# Fitting a Nanobody to a MerR Family Regulator

The nanobody studied here covers a largely helical surface of a bacterial MerR family transcriptional regulator, where leucines lie among glutamines and charged side chains.

Target sequence: MAVIRKKLFYKIGDVCKLCSIQPHVLRYWETEFTLLSPAKNRAGQRIYREKDLQLVQAIKQLLYQEGYTISGANKKLLDDGKSDLPLFKQSFKADQGPALSEIQKELEEILKILD

Starting nanobody: QVQLQESGGGLVQAGDSLRLSCTTSGSDFEDLTVGWFRQAPGEEREFGASILWYGIKFYADSVKGRFTISRDNAKNTVYLQMNSLKAEDTAVYYCAAGVFGALREPGDYDYWGQGTQVTVSS

In silico complex, binder last:
Amino acid sequence: MAVIRKKLFYKIGDVCKLCSIQPHVLRYWETEFTLLSPAKNRAGQRIYREKDLQLVQAIKQLLYQEGYTISGANKKLLDDGKSDLPLFKQSFKADQGPALSEIQKELEEILKILD
Amino acid sequence: QVQLQESGGGLVQAGDSLRLSCTTSGSDFEDLTVGWFRQAPGEEREFGASILWYGIKFYADSVKGRFTISRDNAKNTVYLQMNSLKAEDTAVYYCAAGVFGALREPGDYDYWGQGTQVTVSS
Repeated sequence: MAVIRKKLFYKIGDVCKLCSIQPHVLRYWETEFTLLSPAKNRAGQRIYREKDLQLVQAIKQLLYQEGYTISGANKKLLDDGKSDLPLFKQSFKADQGPALSEIQKELEEILKILD
Repeated sequence: QVQLQESGGGLVQAGDSLRLSCTTSGSDFEDLTVGWFRQAPGEEREFGASILWYGIKFYADSVKGRFTISRDNAKNTVYLQMNSLKAEDTAVYYCAAGVFGALREPGDYDYWGQGTQVTVSS
């Protein structure tokens, strides 16, 4: 289906098939990568968005093709996120930058839709 | 359907800087990875840089440190700032967009612009 804007939600099994990653690896990455924090529905199931799929692909590229360590890859993702946020949201909060705040707001919006 | 329009190409001297722009229309900009590719005469299209959701960025080794990709979601525009240009940077530069564009292959991108010429003279 051609979709101009995708707002579809994916379960962990779908993400693993689309991104060619085993579920236990994806769950481990969720504990190690700050930006990879999918919402959970009322049943406690993980809900992923298109943006999460892009993030999983970025993690694969960093770890498997560019030789980053997990901690190094996490730092790169956080650093890149801080540089592209609106100026009023960019602060001197290293490691806790506006990127995390923006993801939290998006997750809360998803939870409203699912409830 | 996503439509991409490149601008900002031209003739510059080696060592100069140039900024390319890629403006999107017809789709939600923030859901797409945007990448820049380039093609010199007689060569295959080469990956330059890409920018993902929340500004995650990838660069080819040949441009890392000299080129900077960025996005302005309010303007639906992605920029490629090219510094310290060299004659070997001469090419047609293409903007591309897709969901799985974090990978470096042209086949990972669904939409393409018409290209803008960048020529670097000595």

All structures and outcomes come from computer prediction, not laboratory measurement. Numbering is sequential along each chain rather than by antibody convention. Replacements are always in the binder, and are carried forward only when they improve on the best design so far.

## Trial 1

Problem: CDR1 receives D to K at position 28, which grazes target R5, and D to N at position 31, whose backbone hydrogen-bonds to target Q54. What happens?

Solution: The pair is predicted to be neutral and is dropped. The Q54 bond survives, as it needs no particular side chain, while the lysine sits near the like-charged target K6.

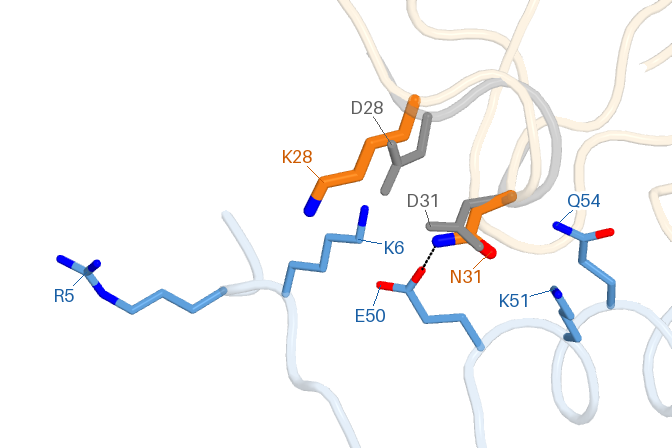
D to K at position 28 and D to N at position 31 near target R5, K6 and Q54, with old side chains gray, new ones orange and target residues blue. The close-ups each come from a single predicted structure, whose polar contacts are dashed; the description keeps to bonds found in a majority of the models.

## Trial 2

Problem: G to L at position 55 (CDR2) accompanies R to L at position 104 (CDR3). The glycine skims target D80 and D84, and the arginine forms a salt bridge with target E66. How does binding respond?

Solution: Predicted affinity rises, and both replacements stay. Binder L55 rests against target G81 and D84, binder L104 meets target Q61, and binder F100 gains a backbone hydrogen bond to target E50. Together, these may outweigh the lost bridge.

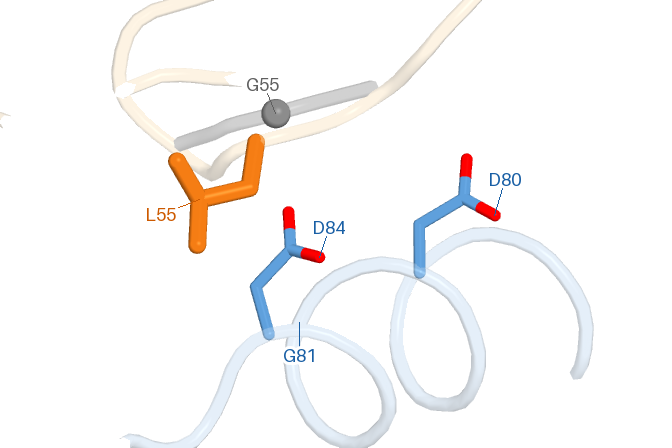
G to L at position 55, beside target D80, G81 and D84.

## Trial 3

Problem: CDR2 receives W to A at position 53 and K to R at position 57. The tryptophan lies against target K51, while the lysine hydrogen-bonds to target K76 and D80 and pairs with D84. What follows?

Solution: The design is predicted to bind far more tightly and becomes the best design so far. Alanine keeps the K51 contact and adds a backbone hydrogen bond to target Q54. Arginine trades the D84 salt bridge for a hydrogen bond to target S83. Less bulk may let the loop settle closer, though neither replacement is tested alone.

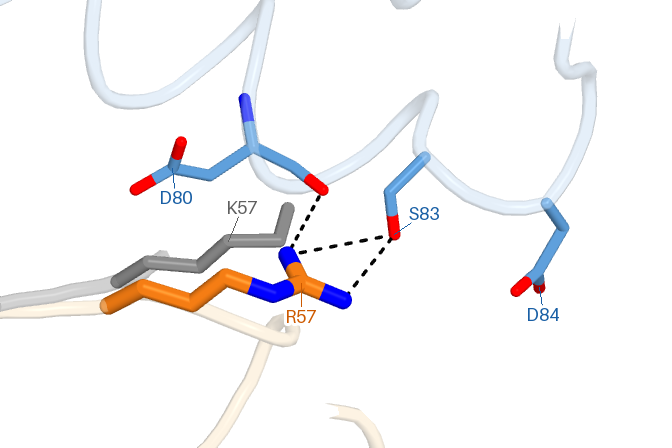
K to R at position 57, beside target D80, S83 and D84.

## Trial 4

Problem: In CDR3, binder V99 leans on target R5. What does V to L at position 99 do?

Solution: It is predicted to improve binding and is kept. Leucine packs against target K6 and E50, binder D28 and D31 gain contacts with K6, and binder L103 meets target Q57. A better fit beside E50 may help seat the surrounding loops.

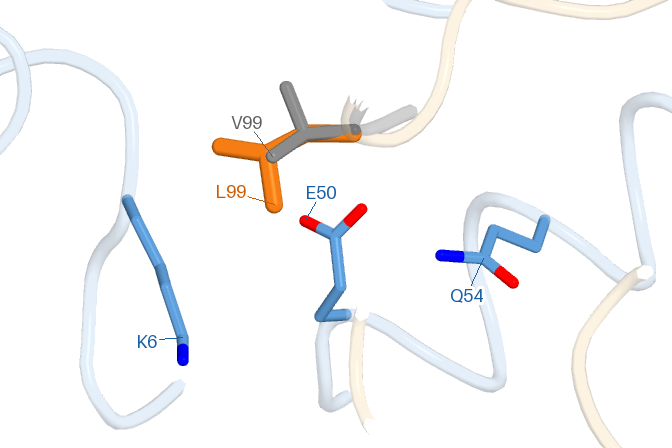
V to L at position 99 near target K6, E50 and Q54, with the old binder overlaid on the new pose.

## Trial 5

Problem: The backbone of binder G101 in CDR3 hydrogen-bonds to target Q57. How does G to S at position 101 fare?

Solution: Predicted affinity holds about level, so glycine stays. Serine only brushes Q57, and some packing elsewhere disappears. The contacts do not explain why this costs so little.

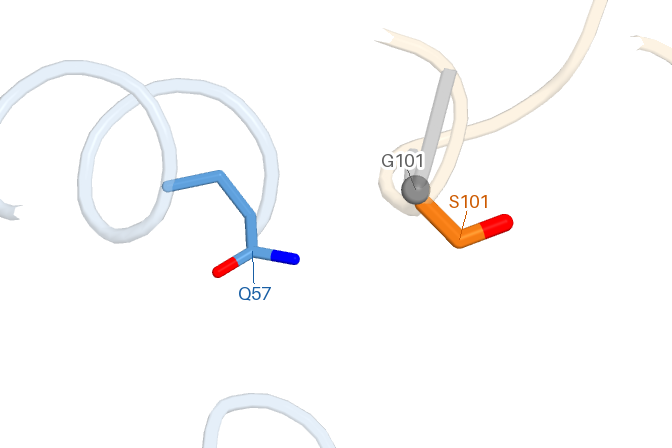
G to S at position 101, beside target Q57.

## Trial 6

Problem: CDR3 receives L to V at position 99, which contacts target K6 and E50, and L to R at position 104, which contacts target Q61. What results?

Solution: The pair is predicted to impair binding. Arginine regains its salt bridge with target E66, but valine makes only glancing contacts. The bridge apparently cannot make up for the packing of the two leucines.

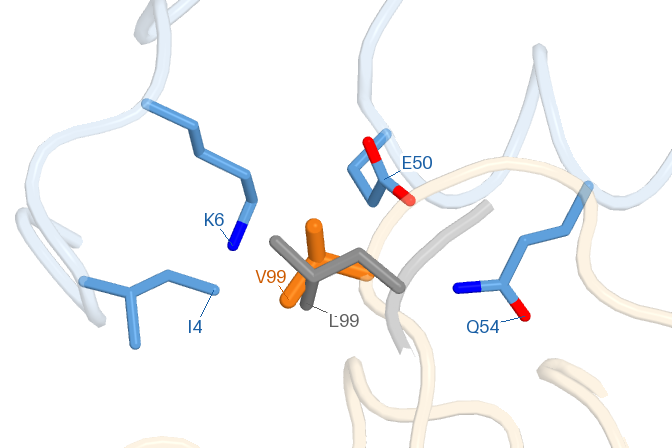
L to V at position 99, near target I4, K6, E50 and Q54.

## Trial 7

Problem: E to F at position 30 (CDR1) joins F to L at position 58 (CDR2). The glutamate grazes target K51, and the original phenylalanine nestles among target A58, Q61, L62 and E66. What is the effect?

Solution: Predicted affinity falls sharply. Binder F30 finds no steady partner, and binder L58 hardly reaches the target. Losing the broad ring at position 58 is the likelier cause, though it is not isolated.

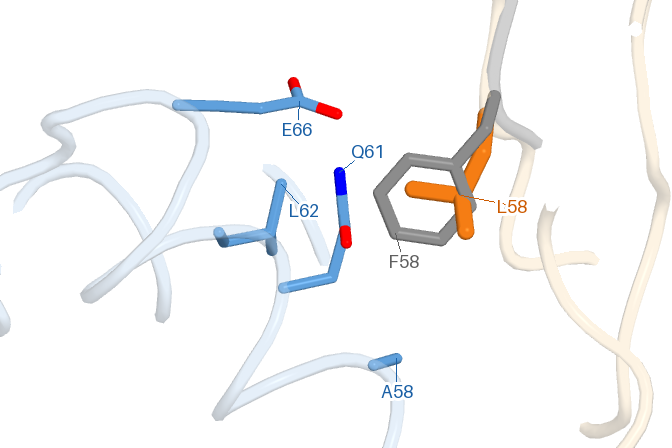
F to L at position 58, facing target A58, Q61, L62 and E66.

## Trial 8

Problem: Binder Y54 in CDR2 lies against target L35, K51 and L55. What comes of Y to W at position 54?

Solution: The variant is predicted to bind more weakly. Tryptophan keeps those partners and adds a hydrogen bond to the K51 backbone, but binder D31 and A53 lose packing. The larger ring may unsettle its neighbours.

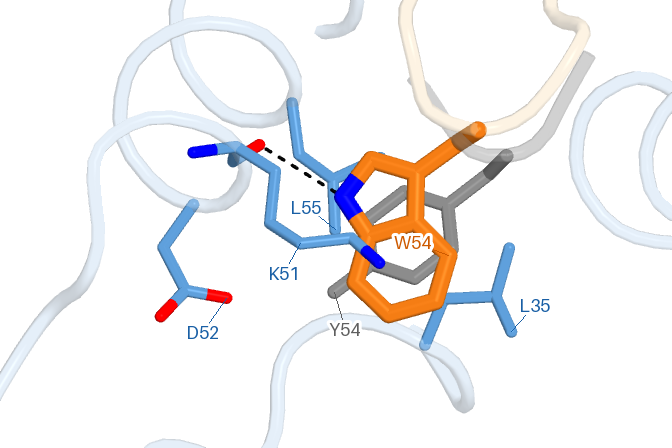
Y to W at position 54 near target L35, K51 and L55, with the old binder overlaid on the new pose.

## Trial 9

Problem: CDR3 receives F to Q at position 100 and G to A at position 101. The phenylalanine covers target L18 and L53, and the two backbones hydrogen-bond to target E50 and Q57, respectively. What happens?

Solution: The pair is predicted to be strongly deleterious. Glutamine hydrogen-bonds to E50 but leaves the leucines, while alanine contacts target Q54 and Q57 without the backbone bond. A polar amide probably suits that hydrophobic patch poorly, although alanine may contribute.

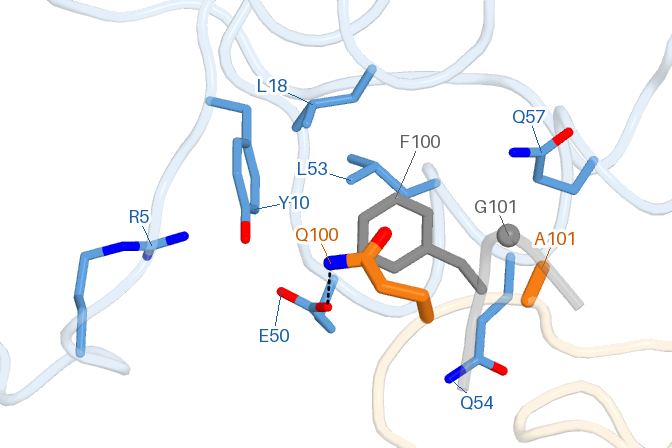
F to Q at position 100 and G to A at position 101, near target L18, E50, L53 and Q57.

## Trial 10

Problem: Binder R57 in CDR2 hydrogen-bonds through its backbone to target K76 and D80, and through its side chain to the D80 backbone. What does R to N at position 57 do?

Solution: It is predicted to diminish binding. Only the bonds from the binder's backbone remain, suggesting that asparagine is too short to supply the other.

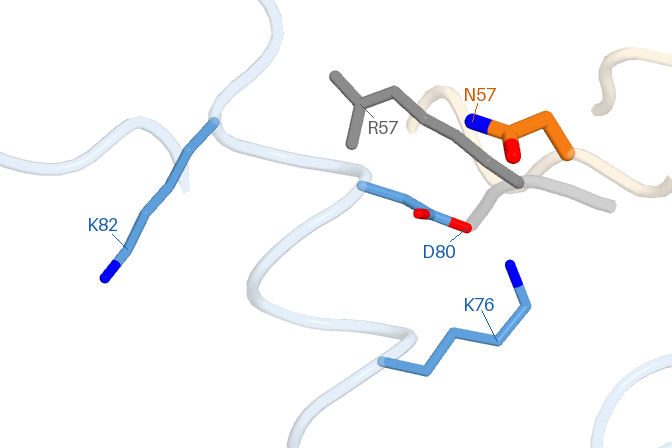
R to N at position 57, beside target K76, D80 and K82.

## Trial 11

Problem: Binder L103 in CDR3 rests on target Q57 and Q61. How does L to K at position 103 fare?

Solution: Predicted affinity falls. Lysine merely skims Q57, and nearby contacts rearrange. A flexible, charged side chain probably covers these glutamines less well than a compact nonpolar one.

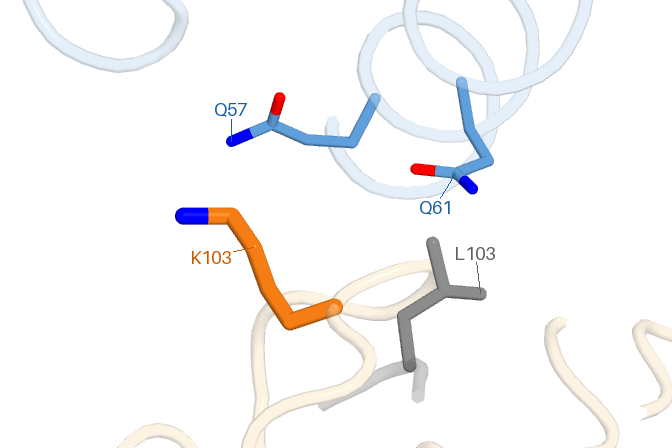
L to K at position 103, beside target Q57 and Q61.

## Trial 12

Problem: L to I at position 55 accompanies F to R at position 100. The leucine now only brushes target D80 and G81, while the phenylalanine covers target L18 and L53. What follows?

Solution: The design is predicted to bind far more weakly. The binder shifts, isoleucine meets target D84, and CDR1 loses its salt bridges to target K6. Arginine retains the backbone bond to target E50 but loses the leucine patch, plausibly because its charge is unwelcome there. Isoleucine's share is unknown.

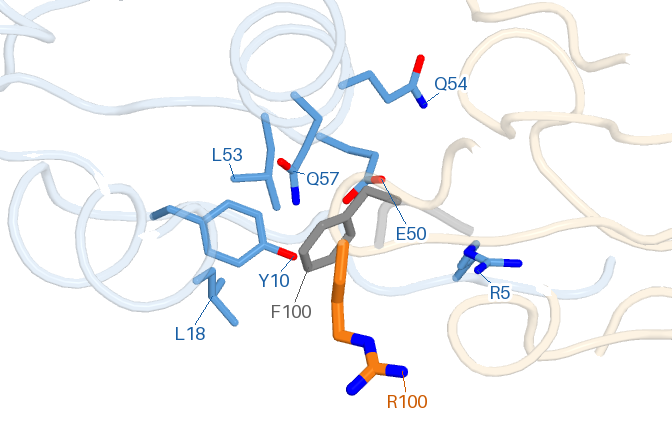
F to R at position 100, near target L18, E50 and L53.

## Trial 13

Problem: Binder L52 in CDR2 sits against target Q54. What results from L to W at position 52?

Solution: It is predicted to impair binding severely. Tryptophan reaches target Q54, Q57 and A58, but CDR3 loses contacts with target Q57 and Q61. The bulky ring may crowd that loop.

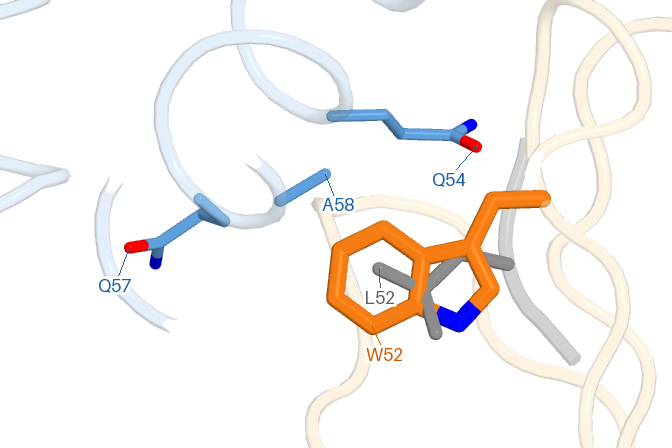
L to W at position 52, beside target Q54, Q57 and A58.

## Trial 14

Problem: A to R at position 53 joins L to A at position 104. The original alanine contacts target K51 and Q54, and the leucine contacts target Q61. How does binding respond?

Solution: Predicted affinity falls steeply. The binder cannot be placed reliably, so no contacts explain the result. Crowding or repulsion near K51 is possible, as is lost packing at Q61.

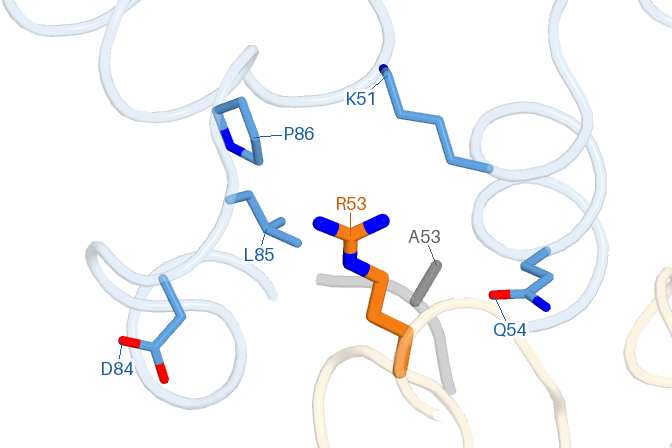
A to R at position 53, with target K51, Q54 and D84.

## Trial 15

Problem: F to L at position 58 comes with L to I at position 99. The ring contacts target A58, Q61, L62 and E66, and binder L99 contacts target K6 and E50. What is the effect?

Solution: The pair is predicted to diminish binding greatly. Isoleucine packs against target I4 and E50, but binder L58 again makes only faint contact. The parallel with trial 7 points toward the missing ring without isolating it.

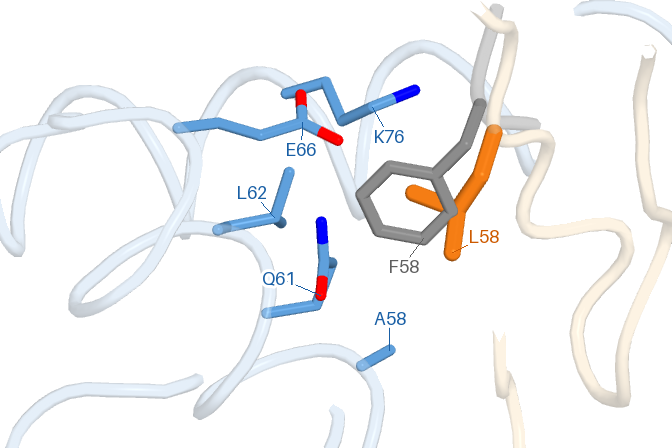
F to L at position 58, near target A58, Q61, L62 and E66.

## Trial 16

Problem: L to P at position 103 replaces the leucine lying across target Q57 and Q61. What happens?

Solution: The replacement is predicted to be neutral and is not kept. Although the binder shifts, proline still covers both glutamines, which may be why it is tolerated better than lysine.

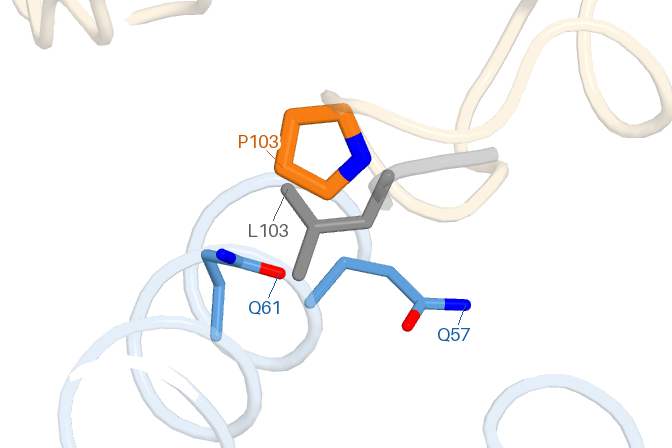
L to P at position 103, beside target Q57 and Q61.

## Trial 17

Problem: Binder L99 contacts target K6 and E50. What does L to T at position 99 do?

Solution: The variant is predicted to bind about as tightly, and leucine stays. Threonine loses K6 but packs against E50, which valine at most grazes. E50 may therefore be the more important partner.

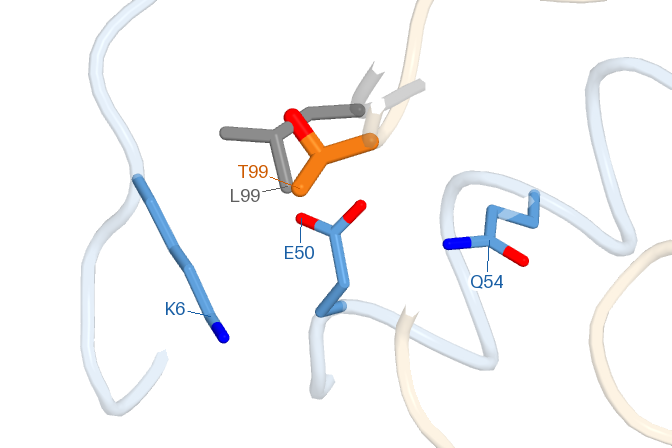
L to T at position 99, near target K6, E50 and Q54.

## What this target wants

The best design overall comes from trial 4 and is predicted to bind far more tightly than the start. It carries W to A at position 53, G to L at position 55, K to R at position 57, V to L at position 99 and R to L at position 104.

Final nanobody: QVQLQESGGGLVQAGDSLRLSCTTSGSDFEDLTVGWFRQAPGEEREFGASILAYLIRFYADSVKGRFTISRDNAKNTVYLQMNSLKAEDTAVYYCAAGLFGALLEPGDYDYWGQGTQVTVSS

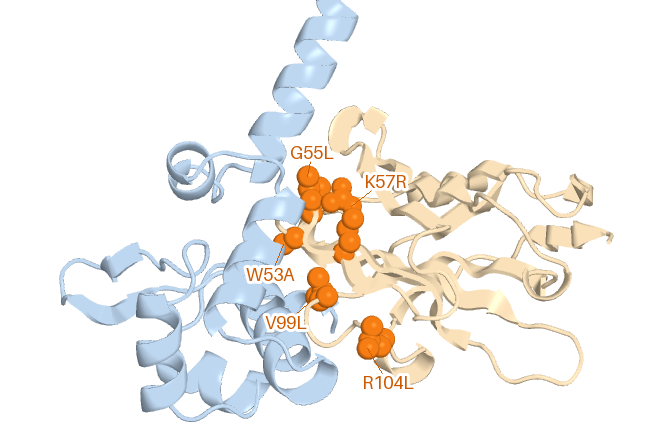
The final complex, with the target pale blue, the binder pale orange and side chains that differ from the start as orange spheres.

The predictions favor an interface carried by CDR2 and CDR3, with CDR1 aspartates pairing with target K6. Judging from paired replacements, they favor phenylalanine at position 58, against target A58 and L62, and at position 100, against target L18 and L53. Alanine at position 53 and leucines at positions 55 and 104 are likewise supported only in combination.

Single replacements favor a side chain at position 57 long enough to hydrogen-bond to the target D80 backbone, leucine or threonine at position 99 against target E50, and leucine or proline at position 103 across target Q57 and Q61.

The predictions discourage tryptophan at positions 52 and 54, lysine at position 103, and probably arginine at position 53 and polar or charged side chains at position 100. An extra hydrogen bond or salt bridge does not ensure higher predicted affinity when the surrounding packing suffers.